Substitutions in a minibinder against a CopC domain-containing protein

The target was a bacterial CopC domain-containing protein.

Target sequence: MKRVILSLLLIVAASSATLEGHAFLERAEPAVGSAVQQSPRQVGIWFSEEIEPALSTIQIFDASGKEVDKHDVHLDRSNHALLRISLQPLQVGTYKVVWRVGSIDTHVTKGSFTFRVVR

Starting binder sequence: SAAALVDLSEKLLGEFQKAFREMKKAGGSAEEFKVLEEAVSSVLDAVQENAGEEPRFGKLNSQLFKLTKQVKKKAKKLEREEAAQ

Predicted complex (target, then binder):
């Protein structure tokens, strides 16, 4: 008990991060790490906080590093924690989604994930 | 390496889950659960930032996010109860 709690406290002290306003990725469509059989027309990412779209980007790259999105990132009309971006038709392959978002409290978070298009 | 981060984070997830269970049994304070929430969220942030291409990322992300929500809910409940005293 005390060793585990002490170890956790040392990890947190080293991090020194405030968590209020951090927008964490909750889930995505296509799902994180998934394989899909048809070219998706968009990527959607659900976050744990409401997002400021003016502070936010999503980019999608194919295996060669070519950007394959339409540069039209926007909030979902009914869910302001959901960002969407349109895609060009995708070939079979692995795609990297790179996201950077600002919450309405101005905290910026970032990350990436992949999905695959398969036959 | 991203694979090393995933390995460490899976081990930490196990320790966090154990700590959460033990703290609930022992009657931990709101502040103690807030510290646990910060620890879980710090690992979640590192994984989302650095390990998104790992095959295990999706499951690990889901588990860490779920635990973060559970710990946050417990901390908020205790905060209200302590403030009412």
């Amino acid at each position: 008990m005390k060793r585990v709690i002490l170890s956790l406290l040392l990890i947190v002290a080293a991090s020194s991060a405030t968590l209020e306003g951090h927008a964490f990725l909750e889930r995505a469509e296509p799902a994180v790490g998934s394989a899909v059989q048809q070219s998706p027309r968009q990527v959607g990412i659900w976050f744990s906080e409401e997002i400021e779209p003016a502070l936010s980007t999503i980019q999608i790259f194919d295996a060669s590093g070519k950007e394959v999105d339409k540069h039209d990132v926007h909030l979902d009309r009914s869910n302001h924690a959901l960002l969407r971006i349109s895609l060009q038709p995708l070939q079979v392959g692995t795609y990297k989604v790179v996201w950077r978002v600002g919450s309405i409290d101005t905290h910026v978070t970032k990350g990436s994930f992949t999905f695959r298009v398969v036959r | 390496s991203a694979a090393a981060l995933v390995d460490l984070s899976e081990k930490l997830l196990g320790e966090f889950q154990k700590a959460f269970r033990e703290m609930k049994k022992a009657g931990g304070s709101a502040e103690e659960f807030k510290v646990l929430e910060e620890a879980v969220s710090s690992v979640l942030d590192a994984v989302q930032e650095n390990a998104g291409e790992e095959p295990r990322f999706g499951k690990l992300n889901s588990q860490l996010f779920k635990l973060t929500k559970q710990v946050k809910k417990k901390a908020k409940k205790l905060e209200r109860e302590e403030a009412a005293q």

All structures and binding outcomes here were predicted by a model, not measured.

The first candidate changed N to E at position 61, in the binder's third helix, where the asparagine only grazed target L25 and E26. The result was a large predicted loss, and the starting design remained the incumbent, the design to beat. The model could not place the variant on the target with confidence. Glutamate is longer than asparagine and negatively charged, so it may have crowded the site and been repelled by target E26.

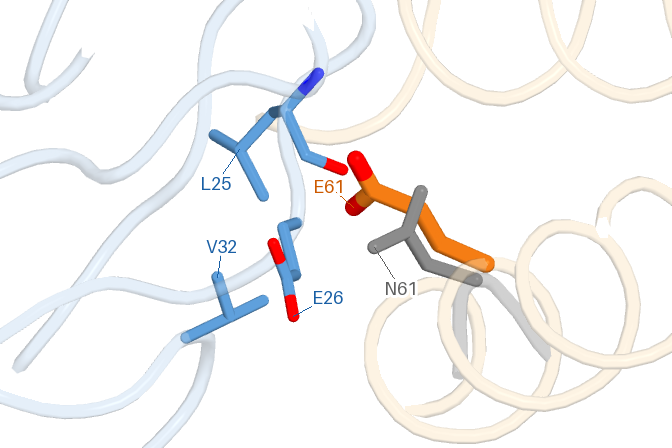
N to E at position 61, laid onto the earlier design's pose, with the old side chain gray, the new one orange and target L25, E26 and V32 blue. Throughout, dashed lines are the polar contacts of just the one model drawn; only those that persist from model to model count as bonds in the text.

The next substitution was E to A at position 38, in the second helix, where the glutamate rested against target L19. This candidate came out ahead in the prediction and became the incumbent. The alanine lightly touched target A13, while binder D45 gained contact with target L19. Removing a charge from beside a hydrophobic stretch of the target probably mattered more than anything the alanine added.

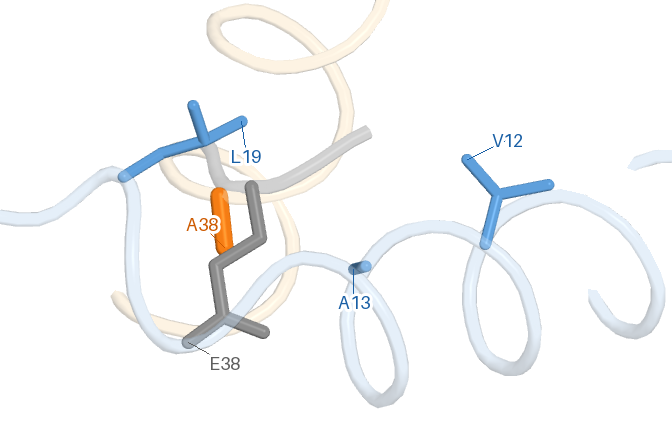
E to A at position 38, with target V12, A13 and L19.

With A38 carried forward, a candidate changed L to N at position 44, a second-helix residue that lay against target F24. It was far less likely to bind, by the model, and was dropped. No reliable pose emerged. Asparagine is close to leucine in size but polar, which suggested that the target's aromatic ring needed a hydrophobic partner here.

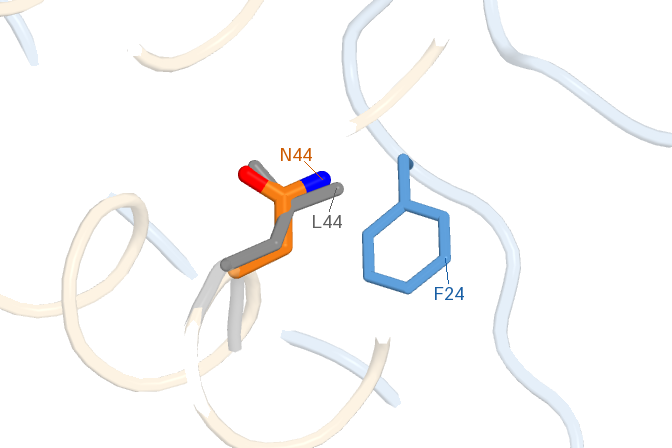
L to N at position 44, with target F24.

In the first helix, L to R at position 12 replaced a leucine that had no consistent contact with the target. The substitution was predicted to be severely damaging. Arginine made no lasting contact either, but binder D45 left target L19, and binder E53 lost a hydrogen bond to target S112. The effect was presumably indirect: a long, charged side chain may have disturbed the packing between the binder's helices.

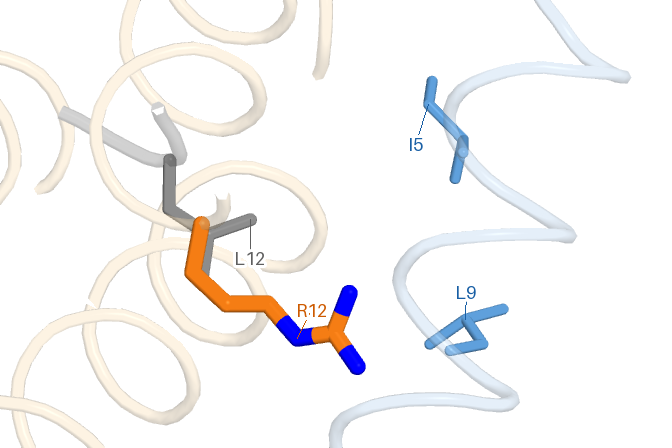
L to R at position 12, with target I5 and L9.

Another candidate changed Q to W at position 48, in the second helix. The glutamine sat against target F24, L25 and W99 and formed a hydrogen bond with the backbone of L25. The prediction put this candidate far behind the incumbent, with no dependable placement on the target. Tryptophan was probably too bulky for the space, and its ring could not reproduce the hydrogen bonding of an amide.

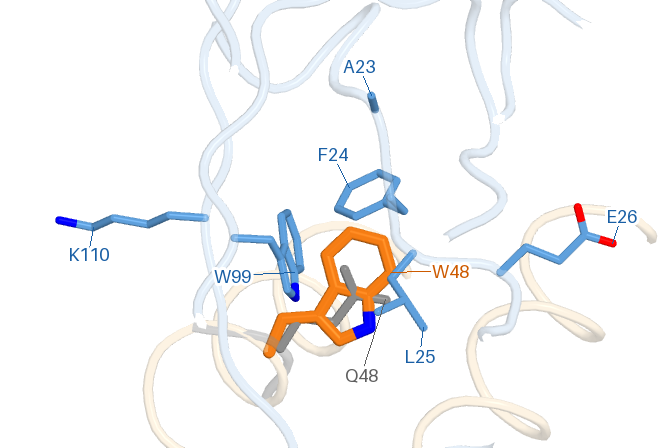
Q to W at position 48, laid onto the earlier design's pose, with target A23, F24, L25, E26, W99 and K110.

The substitution F to Y at position 65 added a hydroxyl to a third-helix ring that contacted target F24, E26 and S48. It was predicted to be tolerated, without an advantage, so the incumbent stayed. Tyrosine kept those contacts and formed a hydrogen bond with target E26, while the bond between binder E53 and target S112 disappeared. A new hydrogen bond often yields little, because both partners must give up bonds to water.

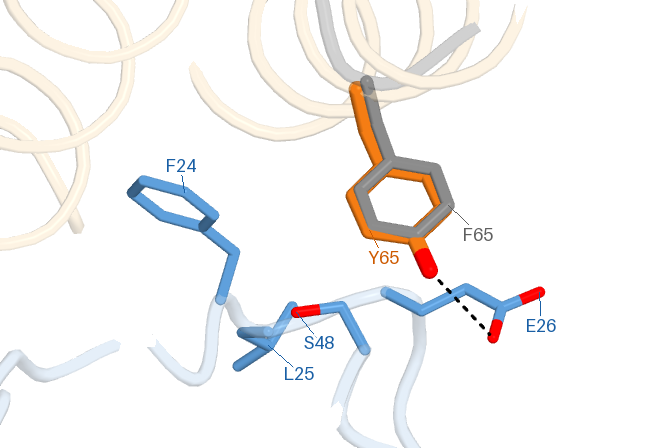
F to Y at position 65, with target F24, L25, E26 and S48.

The same exchange was made earlier in that helix, F to Y at position 57, where the phenylalanine leaned on target V32. Here it brought a large predicted loss, and the model found no convincing arrangement of the complex. A valine side chain offers a hydroxyl no partner, so the added group may have been buried unsatisfied or simply lacked room.

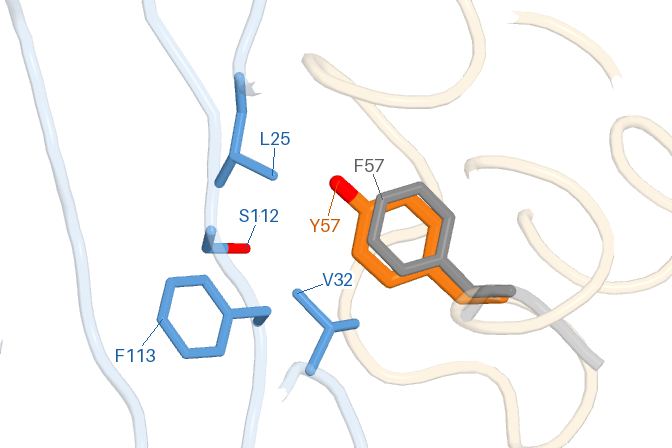
F to Y at position 57, with target L25, V32, S112 and F113.

Next came E to Y at position 37, in the second helix, where the glutamate had no regular partner on the target. The predicted gain was large, and this candidate became the incumbent, carrying both Y37 and A38. Tyrosine settled against target T18 and L19. Binder K34 also reached target L19, binder K72 formed a hydrogen bond with that residue's backbone, and binder F65 gained contact with target L25. Binder D45 lost target L19, and binder E53 lost its hydrogen bond to target S112. The broad ring probably gave the target loop a surface to lie on, steadying it for other binder residues.

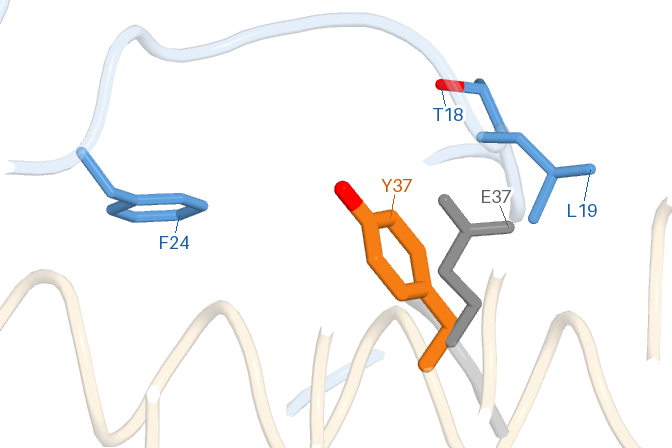
E to Y at position 37, with target T18, L19 and F24.

The following candidate changed S to L at position 9, a first-helix site without sustained target contact. It came out far behind in the prediction. Leucine did not engage the target either. The backbone of binder G52 gained a hydrogen bond to target T114, but binder E49 lost its salt bridge to target K110, and binder E53 lost both its packing and its salt bridge with target K96. The larger side chain may have shifted the binder's helices, although the contacts did not establish a cause.

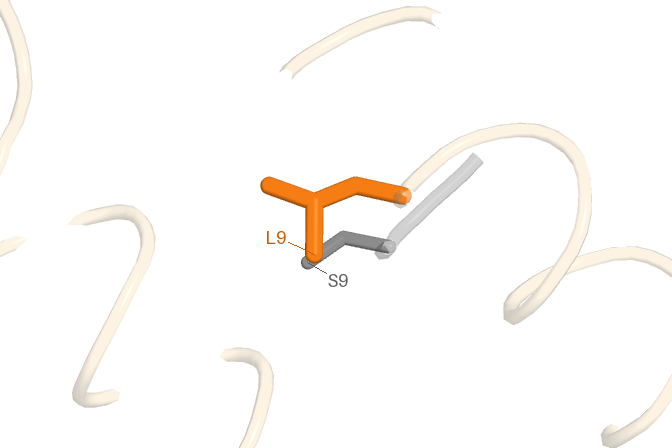
S to L at position 9, with no target residue near enough to be drawn.

In the second helix, D to Q at position 45 replaced an aspartate that skimmed target F24 and T109. The substitution was predicted to be advantageous, and Q45 joined Y37 and A38 in the incumbent. Glutamine made only light contact with target F24, and the salt bridge between binder E49 and target K110 was lost. These contacts did not explain the gain. One possibility was that a neutral amide cost less than a charge to shield from water beside an aromatic ring.

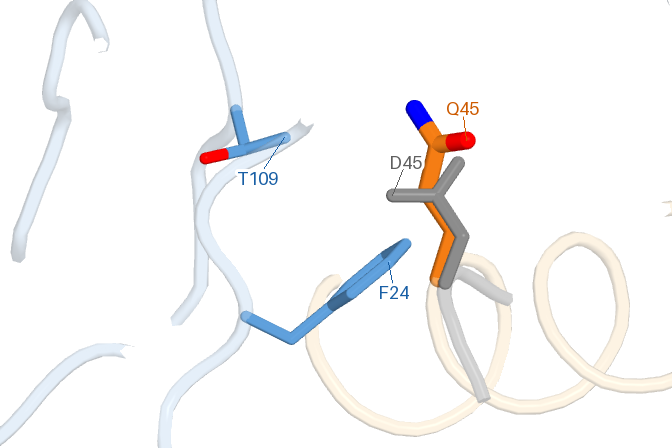
D to Q at position 45, with target F24 and T109.

The substitution E to I at position 15 altered a first-helix residue that lay against target M1 and I5. The candidate came out level in the prediction and was not kept. Isoleucine retained only the contact with target I5, and binder K72 lost its hydrogen bond to the backbone of target L19. Greater hydrophobicity seemed to offer no net benefit here.

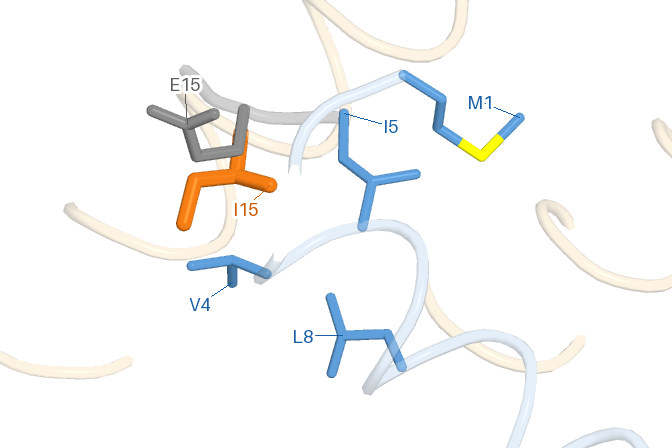
E to I at position 15, with target M1, V4, I5 and L8.

In the loop between the second and third helices, a candidate changed G to W at position 52. The glycine had brushed target S112, F113 and T114. This substitution was expected to hurt, and the incumbent stood. Tryptophan spread over target K96, S112 and T114, while binder E53 lost its contacts with K96 and T114, including the salt bridge. The ring appeared to have displaced a useful neighbor, and losing glycine's flexibility may also have strained the loop.

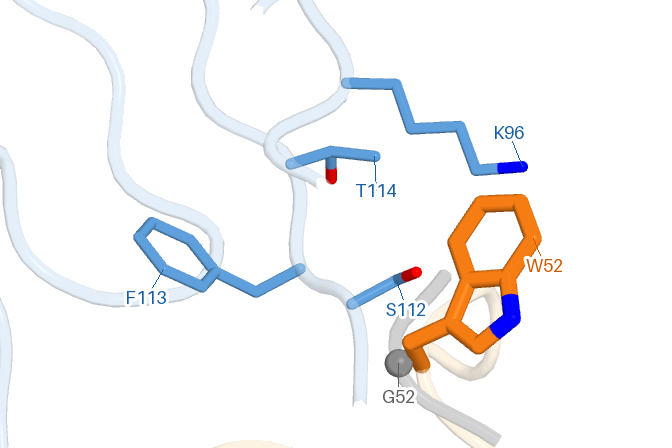
G to W at position 52, with target K96, S112, F113 and T114.

Another candidate changed N to Y at position 61. In the incumbent, this asparagine now formed a hydrogen bond with the backbone of target L25. By the model, the variant was much less likely to bind. Tyrosine also made that bond and pressed against L25, and binder K69 gained a salt bridge to target E26. However, binder Q48 and F65 both lost their packing against target L25, and Q48 lost its backbone-to-backbone hydrogen bond with target S112. Together with the glutamate result, this suggested a site with little room for anything larger than asparagine.

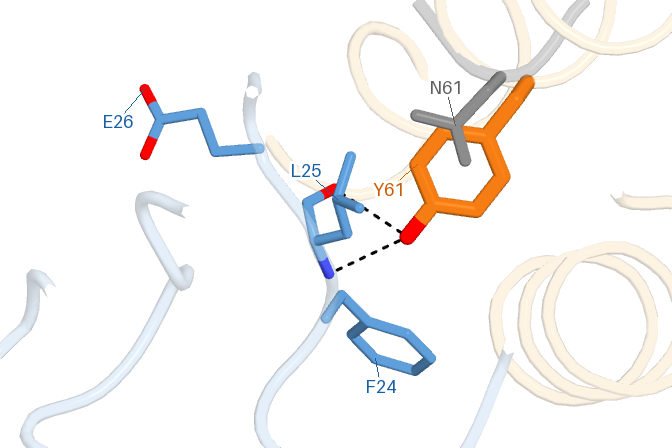
N to Y at position 61, with target F24, L25 and E26.

The substitution E to F at position 15 again replaced the glutamate that touched target M1 and I5. Predicted binding was essentially unchanged, and glutamate stayed. Phenylalanine lay against target I5 and L8. Since neither a branched nor an aromatic side chain outdid the charged one, this position probably contributed little that depended on its chemistry.

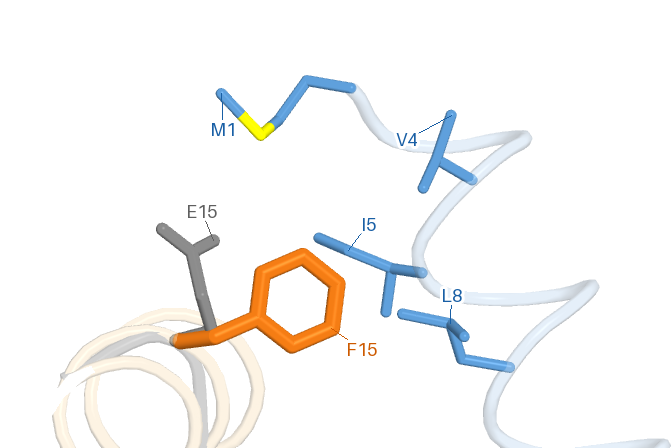
E to F at position 15, with target M1, V4, I5 and L8.

A charge reversal, K to E at position 76, changed a third-helix lysine that rested on target L19. It was predicted to be tolerated but brought no gain, and it was not carried forward. Glutamate only grazed L19, binder Q45 made fuller contact with target F24, and binder V35 lost target L9. Neither the lysine's charge nor its packing seemed essential.

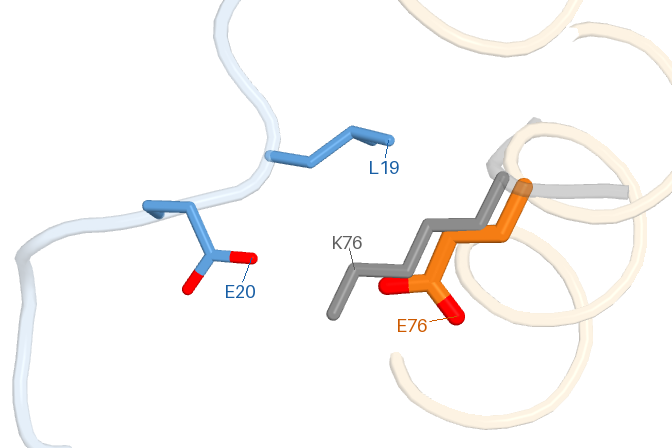
K to E at position 76, with target L19 and E20.

In the second helix, K to T at position 34 replaced another lysine in contact with target L19. The prediction placed this candidate about even with the incumbent, which was retained. Threonine contacted target A17, T18 and L19. Binder F16 reached target L6, binder A38 reached target A17, and binder V35 traded target L9 for A14. The added contacts may have reflected a rearrangement of this part of the target more than a better fit.

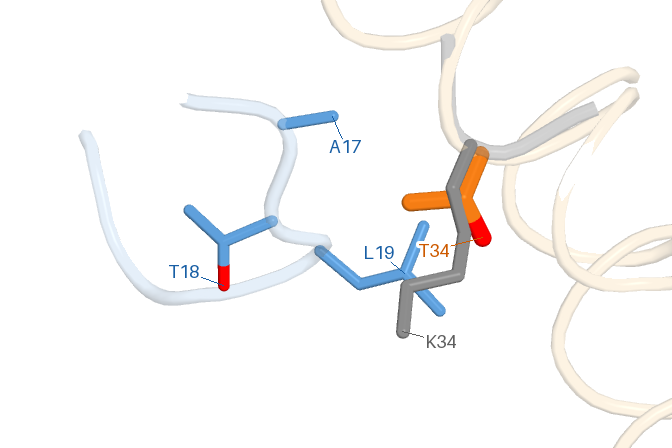
K to T at position 34, with target A17, T18 and L19.

The neighboring substitution, V to A at position 35, shortened a side chain that sat against target L9 and A13. It was expected neither to help nor to hurt, and valine stayed. Alanine made only faint contact with target L10, A13 and A14, so close packing on the target helix was apparently dispensable at this position.

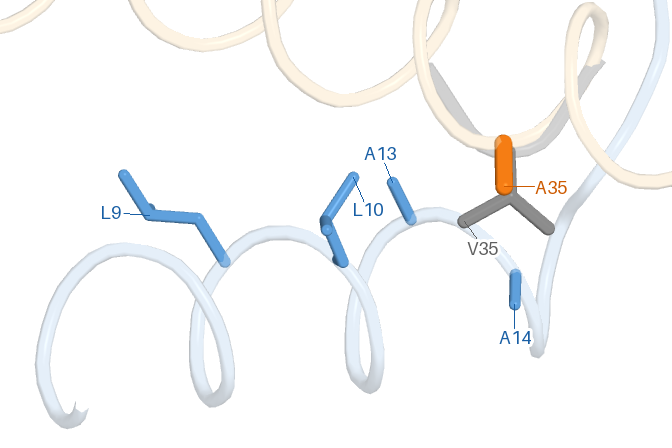
V to A at position 35, with target L9, L10, A13 and A14.

The best design overall combined E to Y at position 37, E to A at position 38 and D to Q at position 45. It came out far ahead of the starting design in the prediction, and its interface was modelled with confidence.

Final binder sequence: SAAALVDLSEKLLGEFQKAFREMKKAGGSAEEFKVLYAAVSSVLQAVQENAGEEPRFGKLNSQLFKLTKQVKKKAKKLEREEAAQ

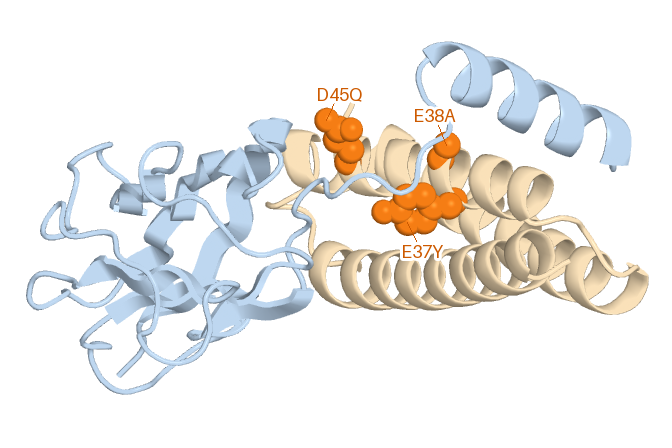
The whole final complex, with the target pale blue, the binder pale orange and the side chains that differ from the start shown as orange spheres.

The predictions favored a binder that fitted closely around target F24 and L25 and nearby V32. On the binder, that meant hydrophobic L44, phenylalanine at position 57, and the amides of Q48 and N61 bonded to the backbone of target L25. Either phenylalanine or tyrosine served at position 65. Toward target T18 and L19 and the helix before them, the model preferred aromatic Y37 beside small, uncharged A38, with binder K72 bonding to the loop's backbone and pairing with target E49. It also preferred neutral glutamine to aspartate at position 45. In the binder's loop, G52 appeared to leave E53 room for its salt bridge to target K96.

Binder positions 15, 34, 35 and 76 accepted the substitutions tried without a predicted gain. The predictions argued against larger side chains at positions 48, 52 and 61, added polarity at positions 44 and 57, and added bulk or charge at positions 9 and 12, respectively, even though those two lay outside the steady interface. Overall, they favored uncharged side chains at positions 37, 38 and 45, and new contacts that left the packing around target F24 and L25 intact.